User: The target is a bacterial DUF4160 domain-containing protein: MPTVLREGPYRFYWYSHEPGEPPHVHVDHGDHSAKFWLRPVALARNIGYSAQDLRRIRRIVEARQQDLLEAWHGYFGSERR

The starting antibody Fv is: VH: QVQLQESGPGLVKPSETLSLTCTVSGFSIRYVAWHWVRQAPGKGLEWLGVIKYDGNTKYNTPFTSRLTISVDTSKNQFSLKLSSVTAADTAVYYCARLGYIRGSHWGQGTLVTVSS VL: EIVLTQSPDFQSVTPKEKVTITCRASQSVDSYLHWYQQKPDQSPKLLIKHASELQSGIPSRFSGSGSGTDFTLTINSLEAEDAATYYCQQNRGLVATFGQGTKLEIK

The predicted pose of the binder on its target:
Amino acid sequence: MPTVLREGPYRFYWYSHEPGEPPHVHVDHGDHSAKFWLRPVALARNIGYSAQDLRRIRRIVEARQQDLLEAWHGYFGSERR
Amino acid sequence: QVQLQESGPGLVKPSETLSLTCTVSGFSIRYVAWHWVRQAPGKGLEWLGVIKYDGNTKYNTPFTSRLTISVDTSKNQFSLKLSSVTAADTAVYYCARLGYIRGSHWGQGTLVTVSS
Amino acid sequence: EIVLTQSPDFQSVTPKEKVTITCRASQSVDSYLHWYQQKPDQSPKLLIKHASELQSGIPSRFSGSGSGTDFTLTINSLEAEDAATYYCQQNRGLVATFGQGTKLEIK
């Protein structure tokens, strides 16, 4: 599970094998986890984060969207949607 | 390897439109945002603007009335047009990917001289 | 609009000395502040990303620190090849901003 970005208490990563899914990122802090789509930015799954935490995480994902998309397509290749 | 290369005329007459194209290789242009930056002789780096994969743009404030950035995904290229140029627009023009997770990628730059 | 102000504008330095360049942002950029080196007739070269992360292939004598509005680039033992102009750059969002540059020359 390669780490893509660390920001504040949050670890942004993806699984090494993500066949067939659109660009996304997982976000962990402690026992909390979320998944965000990147194109467009949208919450896919939340485990434990409060609404306040999700707003903070969403702001980070939106601000970093272009860097995260570049890293995704660099890691998984351009053929993935 | 992501590579960027600027192309276009090196000499433009005053009042005309400066037009440059950036060709990207090793990565699909359609997925991320791309930037134009310029540098007048002896001066610092000046950010001009950015285009996202969806065609949306943002321009540096002084250029909003004169600058157009566009993308051609079929050719994996993005372009700059700067209208009504003067000698003050003489500069080296760079196309760039200004990321940090994978680092940044810059073209080699192309000098455009505005002169009669 | 985020303005980046570097200090000093120019510094003449002796080899093996420690050099410090500062960058101040008009509003917080968190840690999204990066440092570039540019030599004459070359494209800018990324040195430090995310305030303090050394870019692959850059000598360890370069380091960065800071967050929020105040940032520092340090060259711990200057070498002749480090004579160049240095820029800070922020990209907290989609819009990028560069500092005015700091020129280092060798005495």

Reply: Every structure, and every gain, loss or lack of effect described here, is a computational estimate rather than a measurement.

User: Number each chain sequentially, with H: for heavy, L: for light and no prefix for the target. What does L:glycine 93 to leucine do?

Reply: Predicted binding is essentially unchanged, so the starting design remains the incumbent, the best so far. In CDR-L3, glycine and leucine alike only graze Ala63 and Arg64. Elsewhere, L:Asn91 gains a hydrogen bond to Asp67 and L:Leu94 meets Gln66, while H:Arg97 lets go of Gln66 and H:Phe27 of Glu70. These changes may offset each other.

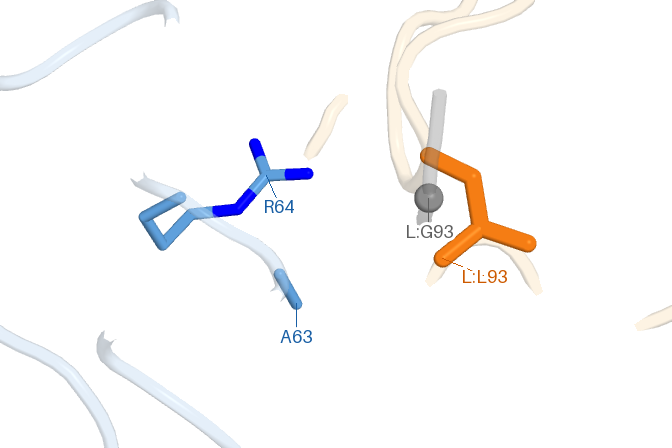
L:glycine 93 to leucine near Ala63 and Arg64, with the old side chain gray, the new one orange and target residues blue. Throughout, dashed lines are the polar contacts of just the one model drawn; some don't hold up in repeat predictions, and the text doesn't count them.

User: What about H:arginine 102 to serine?

Reply: This replacement is predicted to be tolerated, but is not kept. The CDR-H3 arginine rests against Glu70 and Ala71, which the shorter serine hardly reaches. H:Phe27 again loses Glu70 and H:Arg97 loses Gln66, so these contacts seem dispensable in this design.

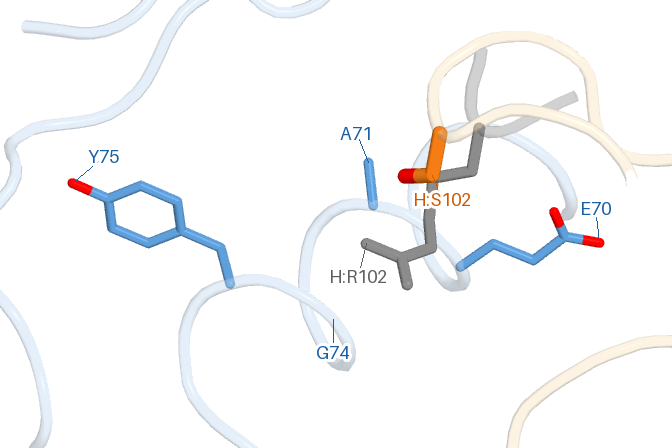
H:arginine 102 to serine, with Glu70, Ala71, Gly74 and Tyr75.

User: And L:glycine 93 to aspartate?

Reply: Predicted affinity holds about level, and the incumbent stays. Aspartate only brushes Arg64, forming no salt bridge despite the opposite charge, and H:Ile101 loses contact with Leu68. Position 93 appears too peripheral for either a hydrophobic or an acidic side chain to matter much.

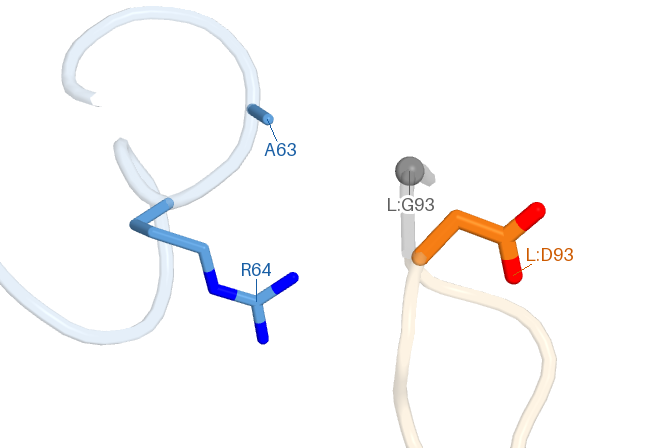
L:glycine 93 to aspartate beside Ala63 and Arg64.

User: What happens with H:phenylalanine 27 to histidine plus L:aspartate 30 to arginine?

Reply: This mutant is a poorer predicted binder and is set aside. In the incumbent, H:Phe27 of CDR-H1 lies against Glu70 and His73, while L:Asp30 of CDR-L1 sits near the similarly charged Glu7. Arginine might be expected to relieve that repulsion, but the mutant cannot be placed reliably on the target, and neither replacement can be blamed alone.

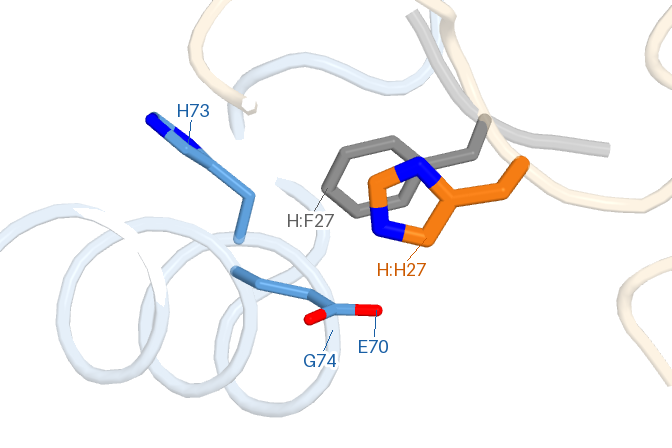
H:phenylalanine 27 to histidine, with Glu70, His73 and Gly74.

User: How does H:valine 32 to phenylalanine fare?

Reply: Predicted affinity falls, so valine stays. The ring keeps this CDR-H1 position's contacts with Leu69 and Glu70 and adds His73, but H:Arg97 loses its hold on Gln66 and its salt bridge to Asp67. Tolerated mutants also lose the Gln66 contacts, so the salt bridge is the likelier cost of the added bulk.

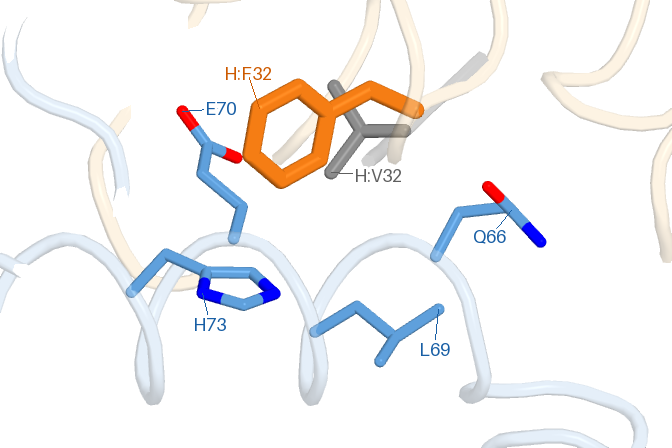
H:valine 32 to phenylalanine among Gln66, Leu69, Glu70 and His73.

User: What about H:lysine 52 to asparagine with L:asparagine 91 to isoleucine?

Reply: Predicted binding is improved, and this mutant becomes the incumbent. In CDR-H2, lysine only skims Gln65 and Gln66, whereas asparagine hydrogen-bonds to Gln66, a natural partner for its short amide. In CDR-L3, position 91 gives up a backbone hydrogen bond to Arg64, and isoleucine finds no lasting contact.

Elsewhere, L:Asp30 gains a salt bridge to Arg59, L:Tyr32 meets Ala63 and L:His50 meets Arg64. Packing is lost between H:Arg97 and Gln66, H:Tyr100 and Leu5, and H:Ile101 and Val4. The gain belongs to the pair, since neither replacement is tested alone.

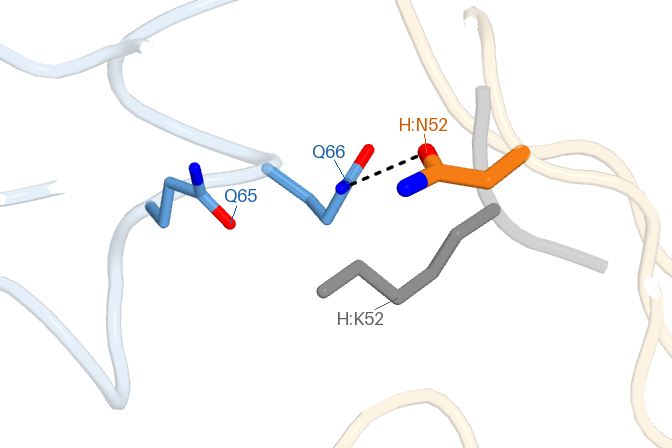
H:lysine 52 to asparagine beside Gln65 and Gln66.

User: What does H:isoleucine 101 to leucine do?

Reply: Predicted affinity rises, and leucine joins the incumbent. Isoleucine in CDR-H3 touches Leu5 and Asp67. Leucine leaves Leu5, stays against Asp67 and adds a backbone hydrogen bond to it, while H:Tyr100 stops packing there. Moving the side chain's branch away from the backbone may let the loop settle into a better bonding position.

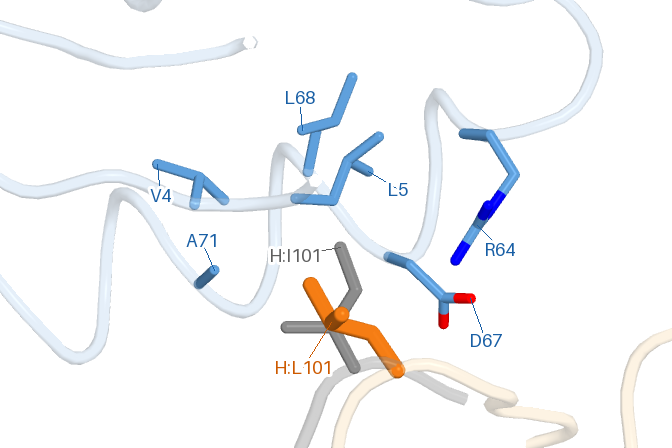
H:isoleucine 101 to leucine, with surroundings including Leu5, Arg64 and Asp67.

User: And H:arginine 102 to serine on this incumbent?

Reply: Now it is predicted to be severely damaging, and arginine stays. The arginine leans on Ala71, while the serine mutant has no dependable placement. That contact hardly explains so large an effect, but the contrast with the earlier result shows that tolerance can depend on the rest of the design.

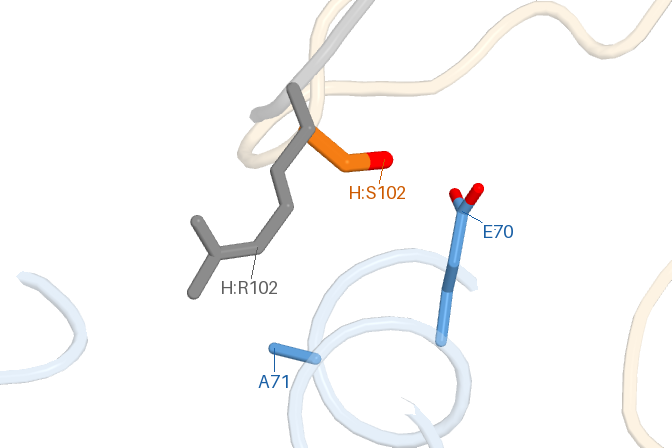
H:arginine 102 to serine near Glu70 and Ala71.

User: How about H:phenylalanine 27 to leucine?

Reply: Predicted binding is greatly reduced, so the incumbent stands. Phenylalanine covers Glu70 and His73, but leucine makes no persistent contact and the antibody shifts on the target. Hydrophobicity alone seems insufficient; the broad, flat ring probably fits this helical surface better.

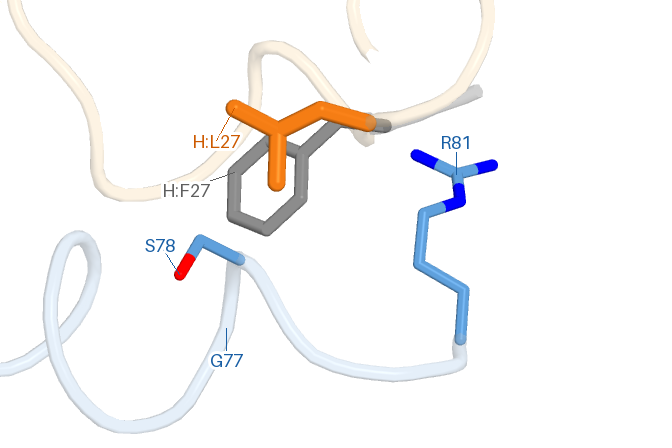
H:phenylalanine 27 to leucine, with the old binder overlaid on the new pose near Gly77, Ser78 and Arg81.

User: What follows from L:aspartate 30 to tyrosine?

Reply: The mutant is a much poorer predicted binder and is dropped. Aspartate pairs with Arg59 in the incumbent, a salt bridge that neutral, bulky tyrosine cannot make. That is a plausible cause, though the mutant's modelled complex is too uncertain to confirm it.

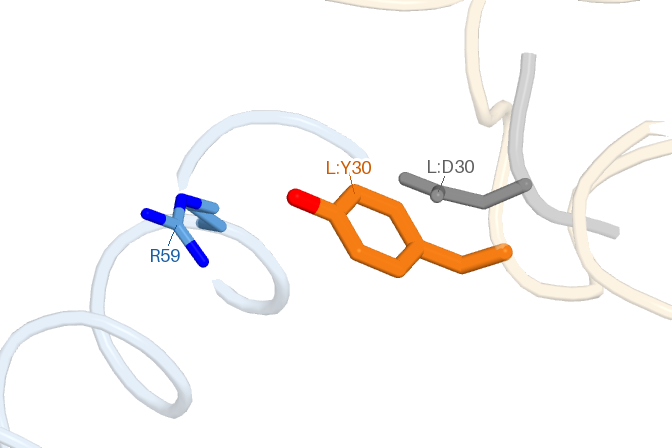
L:aspartate 30 to tyrosine beside Arg59.

User: What about H:histidine 105 to tyrosine together with L:aspartate 30 to leucine?

Reply: Predicted affinity falls steeply, and neither is kept. H:His105 in CDR-H3 has only a glancing contact with Glu70, while L:Asp30 supplies the Arg59 salt bridge. No trustworthy arrangement emerges for the mutant. Losing the charge would fit the previous result, but the heavy-chain replacement may contribute too.

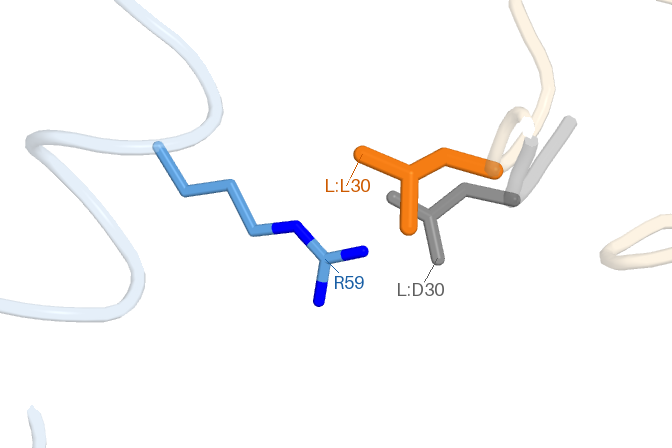
L:aspartate 30 to leucine near Arg59, with the mutant overlaid on the earlier design's pose.

User: And H:tyrosine 31 to glycine?

Reply: This is predicted to be highly damaging, so tyrosine remains. Its ring in CDR-H1 rests on His73. Glycine removes that surface and may loosen the loop, although the mutant's own contacts cannot be assigned with confidence.

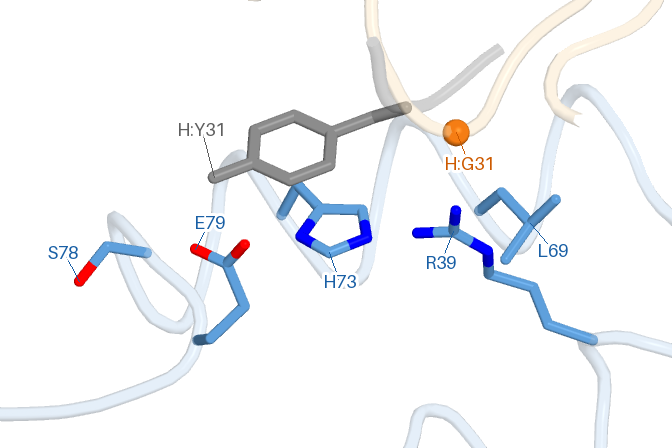
H:tyrosine 31 to glycine, overlaid on the earlier design's pose near Arg39, Leu69, His73 and Ser78.

User: What of H:alanine 33 to tyrosine with L:leucine 94 to threonine?

Reply: Predicted binding is sharply reduced, and the incumbent holds. Both original residues touch Gln66, H:Ala33 from CDR-H1 with a backbone hydrogen bond as well, and L:Leu94 from CDR-L3. Tyrosine might crowd the site and threonine might cover it less well, but the mutant's position is unresolved and the effects cannot be separated.

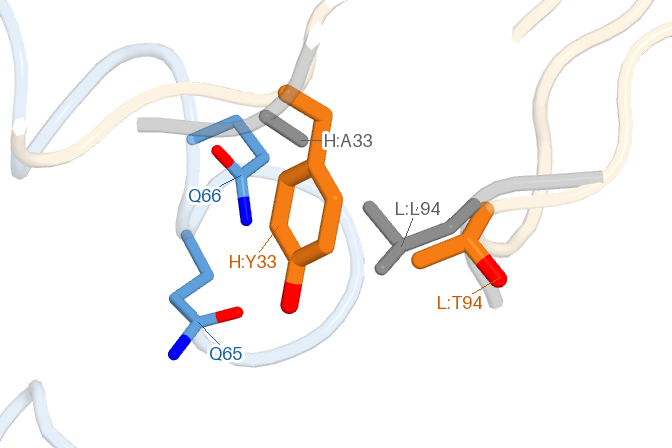
H:alanine 33 to tyrosine and L:leucine 94 to threonine, overlaid on the earlier design's pose beside Gln65 and Gln66.

User: How does H:valine 32 to glutamine compare?

Reply: It gives a far poorer predicted binder and is discarded. Valine nestles against Leu69 and Glu70, whereas the glutamine mutant has no convincing placement. Since phenylalanine also lowers predicted affinity, the site seems to favor a side chain that is both compact and nonpolar.

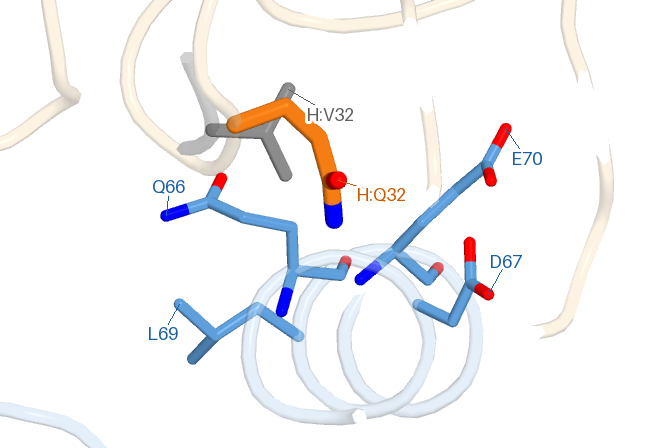
H:valine 32 to glutamine, overlaid on the earlier design's pose with Gln66, Asp67, Leu69 and Glu70.

User: What about H:asparagine 56 to serine?

Reply: The replacement is predicted to be advantageous and enters the incumbent. Neither residue at this CDR-H2 position makes a stable target contact, and elsewhere H:Ala33 loses its packing against Gln66 while keeping the hydrogen bond. The contacts do not explain the gain.

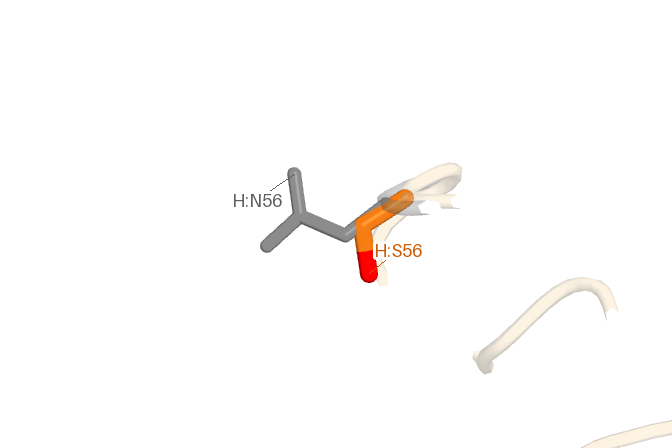
H:asparagine 56 to serine, with no target residue near enough to draw.

User: And H:leucine 101 to isoleucine?

Reply: Predicted affinity falls, so leucine stays. Isoleucine regains Leu5, and packing returns between H:Ala33 and Gln66 and between H:Tyr100 and Asp67, but position 101 loses its backbone hydrogen bond to Asp67. The reversal suggests that this bond is worth more than the recovered packing.

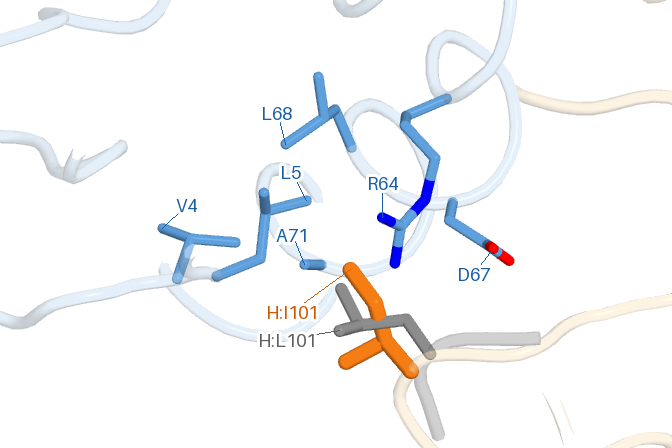
H:leucine 101 to isoleucine, with surroundings including Leu5, Arg64 and Asp67.

User: Which design is best overall?

Reply: The final incumbent is: VH: QVQLQESGPGLVKPSETLSLTCTVSGFSIRYVAWHWVRQAPGKGLEWLGVINYDGSTKYNTPFTSRLTISVDTSKNQFSLKLSSVTAADTAVYYCARLGYLRGSHWGQGTLVTVSS VL: EIVLTQSPDFQSVTPKEKVTITCRASQSVDSYLHWYQQKPDQSPKLLIKHASELQSGIPSRFSGSGSGTDFTLTINSLEAEDAATYYCQQIRGLVATFGQGTKLEIK

It carries H:lysine 52 to asparagine, H:asparagine 56 to serine, H:isoleucine 101 to leucine and L:asparagine 91 to isoleucine. It is a far better predicted binder than the start, with a confidently modelled interface.

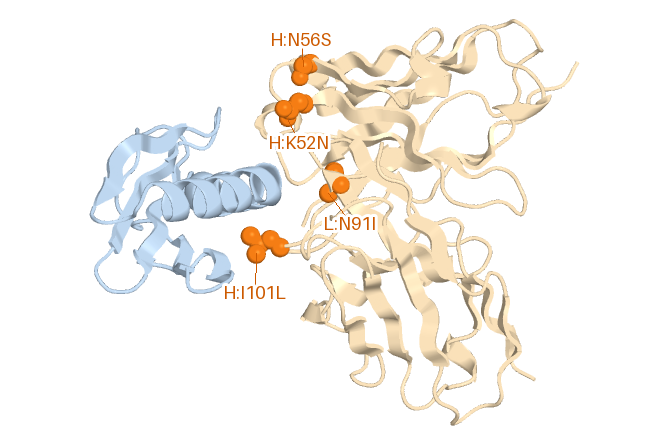
The whole final complex, with the target pale blue, the binder pale orange and side chains that differ from the start as orange spheres.

User: What does this target want from a binder?

Reply: The predictions favor a polar grip on the helical stretch from Arg64 to Glu70. H:Asn52 and the H:Ala33 backbone hydrogen-bond to Gln66, with L:Leu94 alongside. H:Arg97 supplies positive charge to Asp67 and Glu70, while H:Tyr100 and H:Leu101 make backbone hydrogen bonds to Asp67, with leucine preferred over isoleucine.

Around that core, they favor the aromatic H:Phe27 and H:Tyr31 against His73, and the compact H:Val32 against Leu69 and Glu70. H:Tyr53, L:Tyr32 and L:His50 add hydrogen bonds to Gln65, Glu7 and Arg64 respectively, though no replacement tests them. H:Ser56, H:Arg102 and L:Asp30 are also preferred, although none is among the final model's steady contacts.

The predictions argue against removing the CDR-H1 rings, enlarging H:Val32, replacing the acid at L:Asp30, or assuming that a replacement tolerated in one design will be tolerated in the next.